# Nanobody replacements against a Peptidase M15C domain-containing protein

Target, from a Xanthomonadales bacterium: MTLRQKQSKFASMTALLIQVAYEQGYEMTIGDVWARSGHIRGSFHYKKLAIDLNLFKNGKYLKGTKAHELLGLFWESIGGTWGGRWQDGNHYSYGE

Starting nanobody, numbered sequentially along the chain: EVQLVESGGGLVQAGGSLRLSCVASGITSSNVDEAWYRQPPGNERDWVATIFLGLPFYADSVKGRFTVSRDNAKNTLYLQMNSLEPEDTATYYCWDIQRKIWGQGTLVTVSS

Co-folded model of the target and the binder:
């Protein structure tokens, strides 16, 4: 797949993740999607293959990797890489 | 120890149907989330369908044609594949999400 094709698949996967989140009673805001700096070297944010998502339930911001675990497992089930495996629980990416 | 064994693959004409099975052994009665992946010849594994918290999810390429389901009494995951296309030719794997265990795969060949 080309980079553009990977970005399109990533966008489709992100749509499923957001739908699952709302079906489970969460709300979200979107954090960093594309960046030229402010992330580690080789970050998928620089390729538009990663997204940071902020998670809310009953109007309360949910902080920490544990709060994202359900959505992280779902993301992994559809071929994504979830940042909670290295304590970056709001980070969702697609790639090798 | 958990093991996953896929079956039901074979040769089928375009437009045909197949039902794949994935039998799990060694699983307790805890929550079981599982997925189907496929690897076309010479390509990476691609996600096909997932059962997560009892709900089915599908890749865009198979939505409306494939149905994933699970029989918890038999510890068996199913993939009903209808309206098969040559592009569906692949080795199909089941995946235990939490334990990160792959099955051995079952080959599906769709001829035109």
């Amino acid at each position: 797949m080309t980079l553009r094709q990977k970005q399109s698949k990533f966008a489709s996967m992100t749509a499923l993740l957001i739908q699952v989140a709302y079906e489970q009673g969460y709300e979200m805001t979107i954090g960093d999607v594309w960046a030229r700096s402010g992330h580690i070297r080789g970050s998928f944010h620089y390729k538009k293959l990663a997204i940071d998502l902020n998670l809310f339930k009953n109007g309360k911001y949910l902080k920490g990797t544990k709060a994202h675990e359900l959505l992280g497992l779902f993301w992994e089930s559809i071929g994504g890489t979830w940042g909670g495996r290295w304590q970056d629980g709001n980070h969702y990416s697609y790639g090798e | 120890e958990v093991q996953l064994v896929e079956s039901g693959g074979g040769l089928v004409q375009a437009g045909g149907s197949l039902r794949l099975s994935c039998v799990a052994s060694g699983i307790t009665s805890s929550n079981v989330d599982e997925a189907w992946y496929r690897q076309p010849p010479g390509n990476e594994r691609d996600w096909v369908a997932t059962i997560f918290l009892g709900l089915p999810f599908y890749a865009d390429s198979v939505k409306g044609r494939f149905t994933v389901s699970r029989d918890n009494a038999k510890n068996t995951l199913y993939l009903q594949m209808n309206s098969l296309e040559p592009e569906d030719t692949a080795t199909y794997y089941c995946w235990d999400i939490q334990r990160k265990i792959w099955g051995q795969g079952t080959l599906v060949t769709v001829s035109s």

The structures here are computed, so every effect on binding is a prediction rather than a measurement.

## Mutant 1: W95F

Binder W95, in CDR3, has no steady contact with the target. What does a smaller ring do?

Prediction: The replacement should be tolerated. Phenylalanine makes no lasting contact either, and binder T50 loses its hydrogen bond to the target's S77 backbone at no evident cost. The starting design remains the running best.

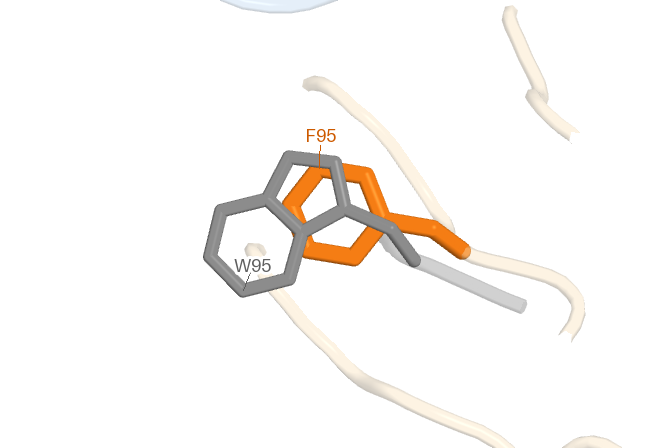
W95F, with no target residue near enough to draw; close-ups show old side chains in gray, new ones in orange and target residues in blue. The close-ups each come from a single predicted structure, whose polar contacts are dashed; a bond that most other predictions lack is treated as absent in the text.

## Mutant 2: F57N

In CDR2, binder F57 rests against the target's helical V20 and F74. How does asparagine fare there?

Prediction: It is expected to hurt, and is dropped. No reliable binding pose emerges. A small polar amide probably cannot cover this hydrophobic patch as the ring does.

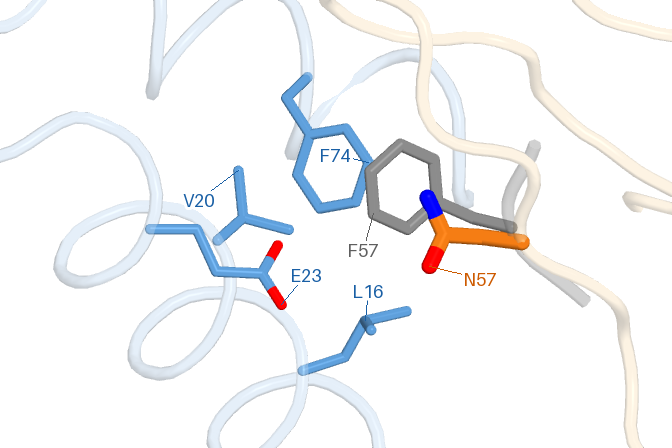
F57N beside target L16, V20, E23 and F74.

## Mutant 3: Y58K+K100H

Binder Y58, in CDR2, grazes target L16. Binder K100, in CDR3, forms a salt bridge with target E76 but lies near the like-charged R85. What happens when both change?

Prediction: Little difference is expected, and neither replacement is kept. K58 finds no steady partner, H100 hydrogen-bonds to target R85, and binder W95 now touches target E76. These gains and the relieved repulsion may offset the lost salt bridge.

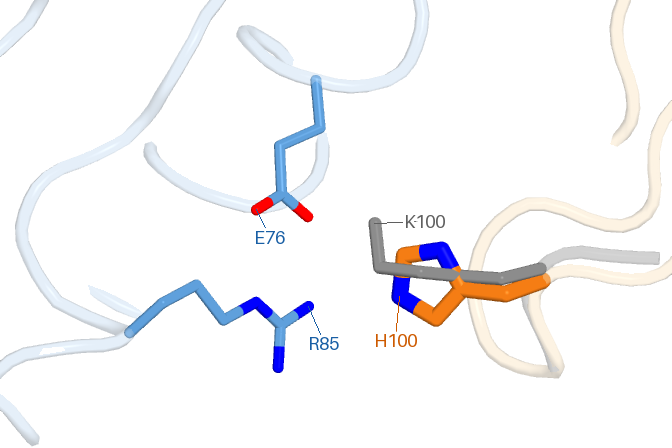
K100H with target E76 and R85.

## Mutant 4: L53W

Binder L53, in CDR2, lies against target Q24 and L70. What does a larger hydrophobic side chain do?

Prediction: Tryptophan is predicted to be damaging, so leucine stays. The binder's placement becomes uncertain, perhaps because the indole is too bulky for this spot.

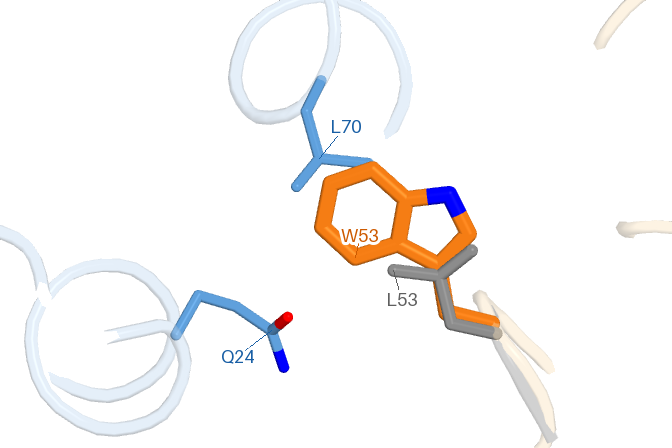
L53W laid onto the earlier design's pose, with target Q24 and L70.

## Mutant 5: Y58W

Binder Y58 only brushes target L16. Does tryptophan change matters?

Prediction: The replacement is expected to be neutral and is not kept. Like lysine earlier, tryptophan makes no steady contact, suggesting that this position contributes little to the interface.

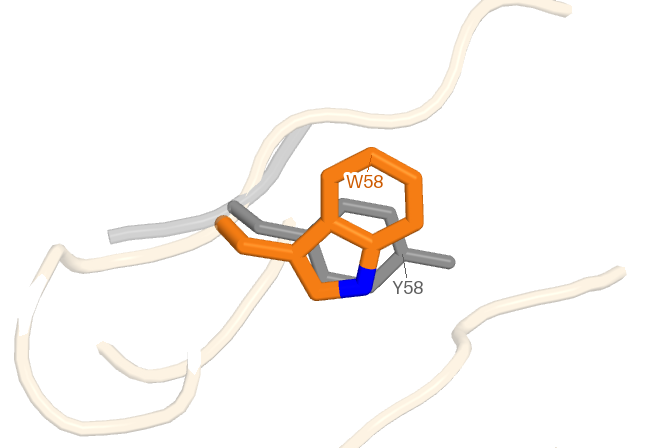
Y58W, with no target residue close enough to show.

## Mutant 6: A35Q

Binder A35, in CDR1, just reaches target S77. What comes of a longer, polar side chain?

Prediction: Glutamine is predicted to be tolerated, but is not adopted. It settles against target S77, while binder I97 trades target L73 and S77 for E76. Contacts seem to be redistributed without net gain.

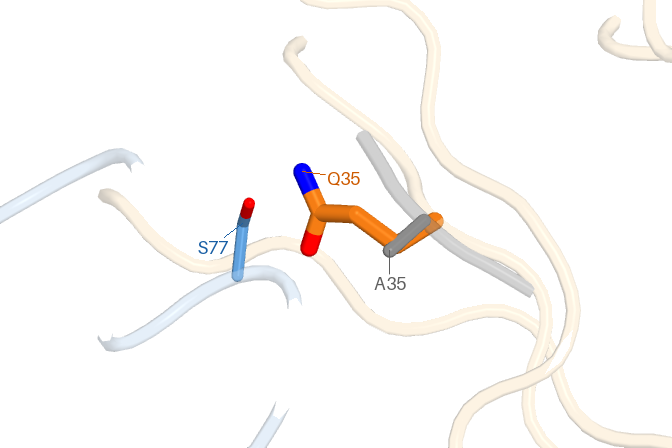
A35Q next to target S77.

## Mutant 7: T50H

Binder T50, in CDR2, hydrogen-bonds to the backbone of target S77. How does histidine compare?

Prediction: It is expected to hurt badly and is discarded. No dependable pose is found. Since mutant 1 lost the same bond harmlessly, crowding by the ring is the likelier cause.

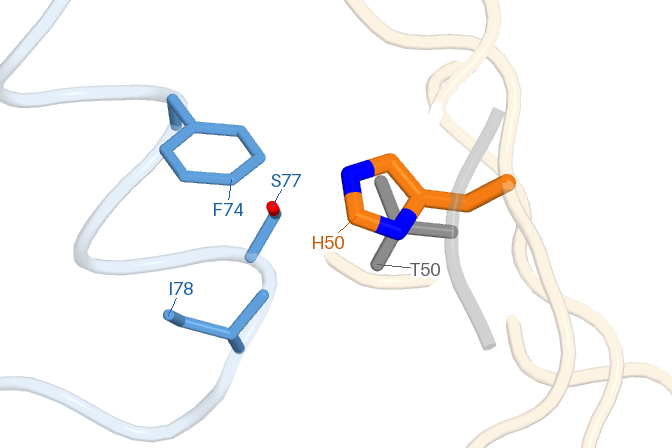
T50H with target F74, S77 and I78.

## Mutant 8: T50E+F52P

Binder T50 bonds to the target's S77 backbone, while binder F52, also in CDR2, covers target L70, L73 and F74. What do glutamate and proline do together?

Prediction: The pair is predicted to be severely damaging, and both are dropped. The model cannot place the binder with confidence. Glutamate may bury a charge and proline may distort the loop, but their effects cannot be separated.

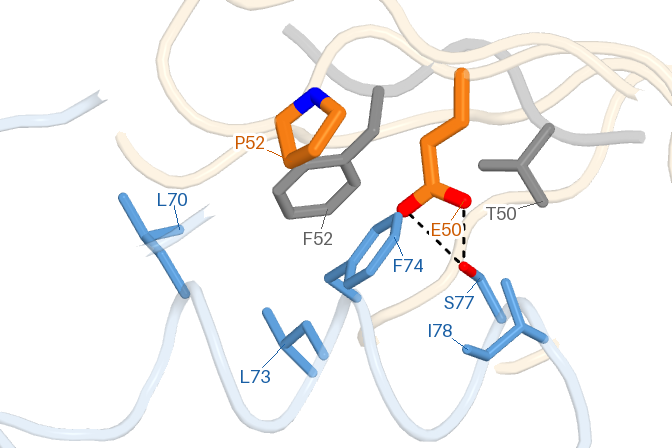
T50E+F52P with target L70, L73, F74, S77 and I78.

## Mutant 9: L55K

Binder L55, in CDR2, has no lasting target contact. What does a positive charge do here?

Prediction: Lysine is expected to help, and this mutant becomes the running best. K55 forms a salt bridge with target E23, its long, charged side chain apparently finding a partner that leucine could not use.

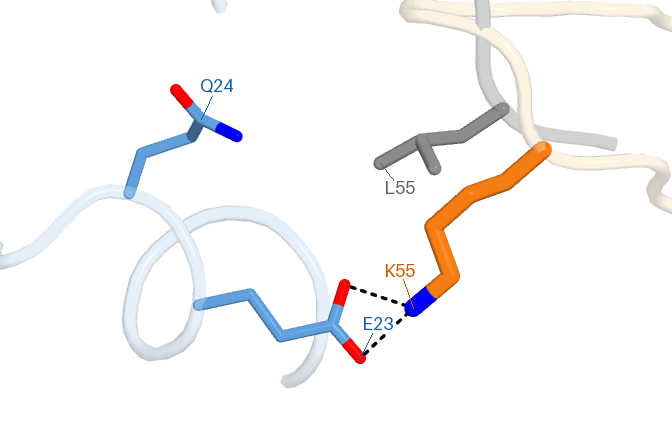
L55K near target E23 and Q24.

## Mutant 10: F52I

Binder F52 sits on the hydrophobic patch of target L70, L73 and F74. How does a branched aliphatic side chain fare?

Prediction: The replacement is predicted to be advantageous and joins L55K in the running best. Isoleucine touches the same residues, but the pose shifts. Binder W47 gains target F74, binder L53 gains target L73, and binder T50 forms a new hydrogen bond to target S77. Bonds from binder Y37 to the target's E76 backbone, and from W47 and T50 to its S77 backbone, disappear. The smaller side chain may let its neighbors seat better.

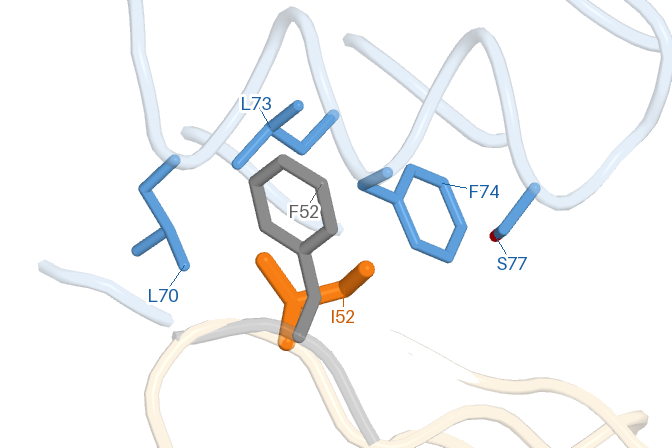
F52I with target L70, L73, F74 and S77, the old binder laid onto the new pose.

## Mutant 11: A35N

Binder A35 still has only slight contact with target S77. What about asparagine?

Prediction: No real change is expected, so alanine stays. N35 leans on target S77, but binder T50 loses its hydrogen bond to that residue. As with glutamine, one contact seems to come at another's expense.

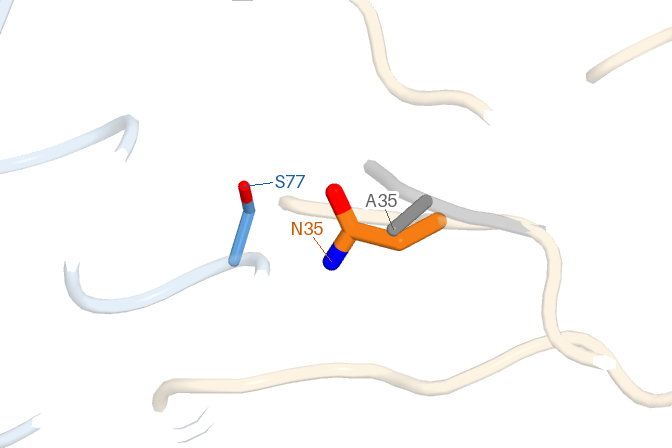
A35N beside target S77.

## Mutant 12: T50S+F57Y

Binder T50 touches and hydrogen-bonds to target S77, and binder F57 now spans target V20, Q24, L70 and F74. What follows from these conservative replacements?

Prediction: The pair should be tolerated, leaving the running best unchanged. S50 keeps the bond, and binder I52 gains contact with target S77. Y57 retains target V20 and F74 but not Q24 or L70. Preserving the hydroxyl at 50 and the ring at 57 may be enough.

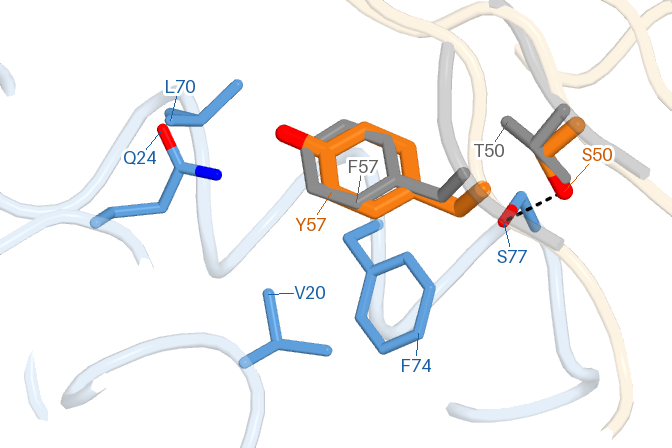
T50S+F57Y with target V20, Q24, L70, F74 and S77.

## Mutant 13: F57L

Binder F57 lies across target V20, Q24, L70 and F74. How does leucine, hydrophobic but ringless, compare?

Prediction: It is expected to hurt greatly and is rejected. L57 loses target L70, and binder T50 lets go of target S77. Binder D60 gains a hydrogen bond to target Q19 but nears the like-charged E23. Tyrosine also lost L70, so the missing flat ring probably matters more than that contact.

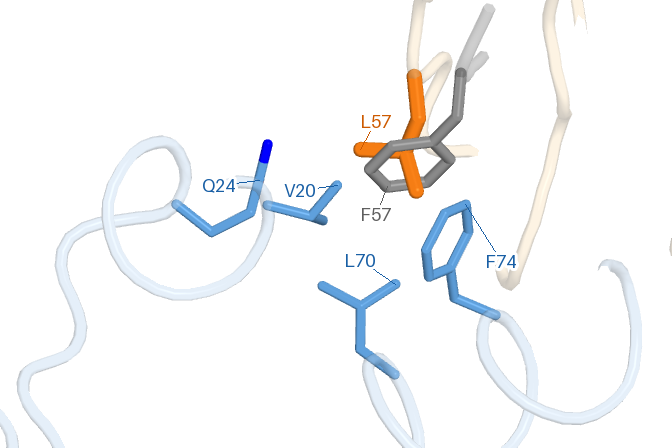
F57L against target V20, Q24, L70 and F74.

## Mutant 14: I97L

In CDR3, binder I97 contacts target E76 and S77. Does moving the side chain's branch matter?

Prediction: Leucine is predicted to be tolerated without benefit, and is not kept. It holds those contacts and adds target L73, a reminder that an extra contact need not improve a design.

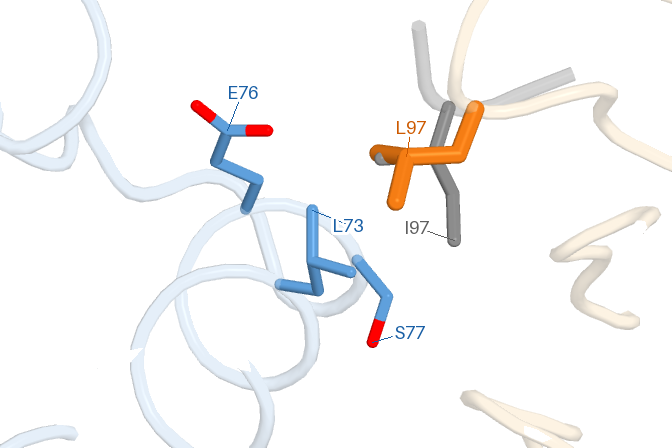
I97L with target L73, E76 and S77.

## Mutant 15: Q98H

Binder Q98, in CDR3, skims target R85. What does histidine do here?

Prediction: This replacement is expected to help and enters the running best. H98 hydrogen-bonds to target R85 and rests on target L73, which binder L53 releases. The imidazole likely suits a spot that offers both a polar partner and a hydrophobic surface.

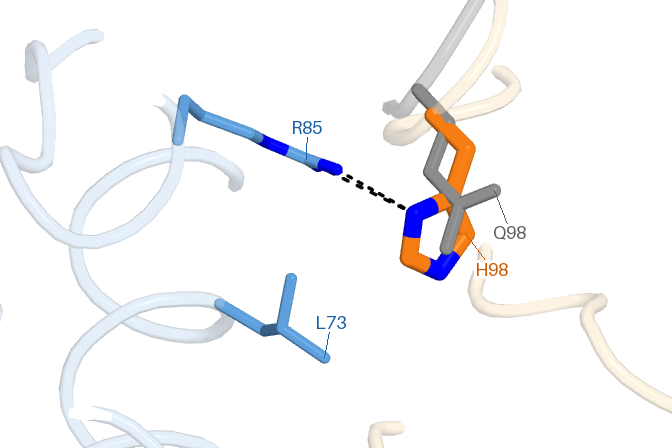
Q98H with target L73 and R85.

## Mutant 16: F57M

Binder F57 still covers target V20, Q24, L70 and F74. How does flexible methionine fare?

Prediction: Methionine is predicted to be damaging, so phenylalanine stays. M57 keeps only target V20 and F74, binder L53 loses target L70, and binder K55 loses the hydrogen bond it now makes to target Q24. Binder T50 and I52 gain target F74, and D60 bonds to target Q19, apparently without compensating. Again, a ring seems preferred.

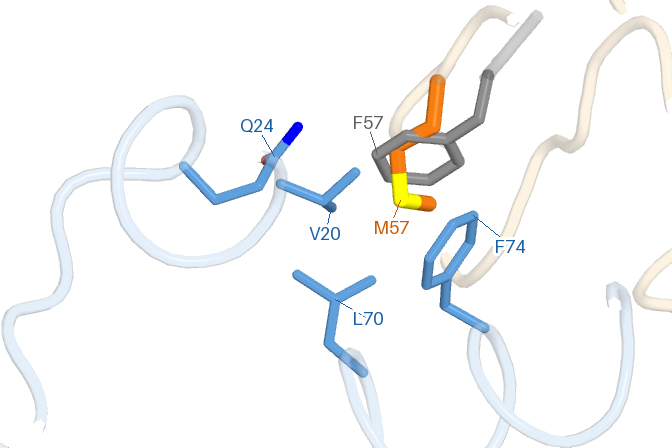
F57M against target V20, Q24, L70 and F74.

## Mutant 17: I52F+K55S

Binder I52 now touches target L70 and L73, while binder K55 hydrogen-bonds to target Q24 and lies along L70. What happens with phenylalanine restored and serine at 55?

Prediction: Together they are expected to hurt sharply, and neither is kept. F52 adds target V20 and F74, but S55 has no steady contact. The pose shifts, restoring the backbone bonds lost in mutant 10, while binder W47 leaves target F74, F57 leaves Q24, and T50 loses its newer bond to S77. Both replacements remove a residue that helped earlier, so both may contribute.

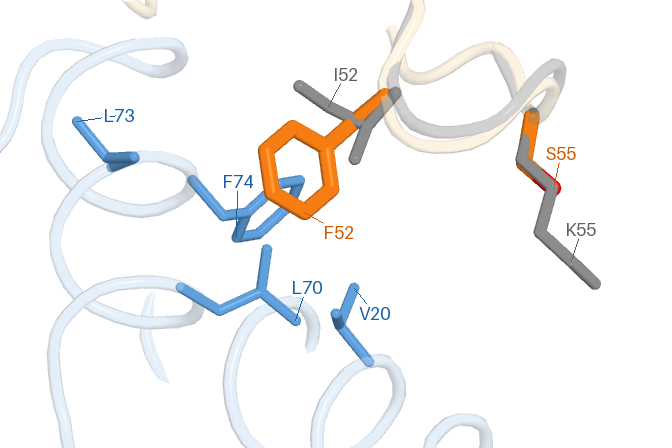
I52F+K55S with target V20, L70, L73 and F74, the old binder laid onto the new pose.

## Mutant 18: T50S+I97V

Binder T50 and I97 both touch target S77, with T50 also hydrogen-bonding to it. What does trimming each by a carbon do?

Prediction: The pair is predicted to be advantageous and is carried forward. S50 keeps the bond, and V97 contacts target E76 and S77. Binder I52 gains target F74 and S77, and binder L53 regains target L73. Less bulk may allow a closer fit, though neither replacement was tested alone.

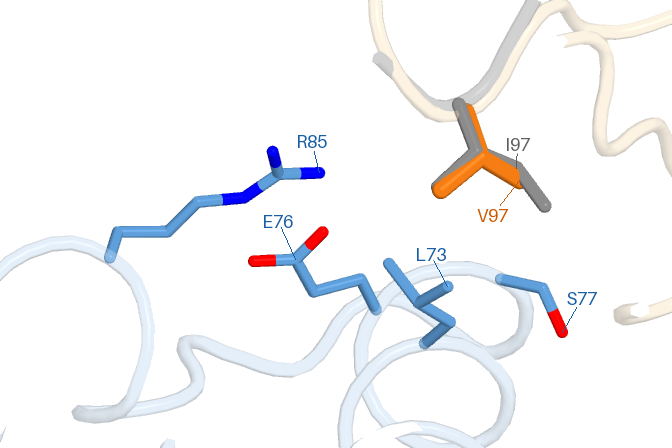
I97V with target L73, E76, S77 and R85.

## What the target wants

The best design overall carries T50S+F52I+L55K+I97V+Q98H. It is predicted to bind far better than the start, with a confidently modeled interface.

Final sequence: EVQLVESGGGLVQAGGSLRLSCVASGITSSNVDEAWYRQPPGNERDWVASIILGKPFYADSVKGRFTVSRDNAKNTLYLQMNSLEPEDTATYYCWDVHRKIWGQGTLVTVSS

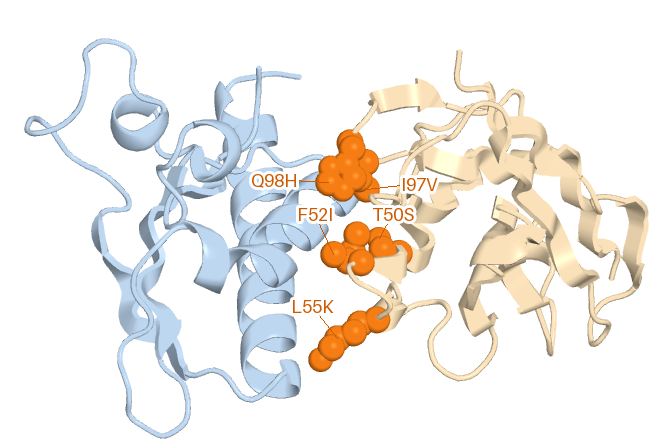
The final complex, with the target pale blue, the binder pale orange and side chains that differ from the start as orange spheres.

The predictions favor hydrophobic cover for the target's helical V20, L70, L73 and F74, supplied mainly by CDR2: an aromatic ring at binder 57, isoleucine at 52 and leucine at 53. Binder 50 suits a small hydroxyl side chain that bonds to target S77, and 97 a modest aliphatic one against target E76 and S77.

Polar partners are also favored: lysine at binder 55 near target E23 and Q24, and histidine at 98 between target L73 and R85. In the framework, binder W47 covers target L16, F74 and I78, and Y37 bonds to the target's S77 and G79 backbone, though neither was varied.

The replacements tried at binder 35, 58, 95 and 100 bring no predicted gain. The predictions argue against losing the ring at 57, adding bulk at 50 or 53, and the pairs T50E+F52P and I52F+K55S.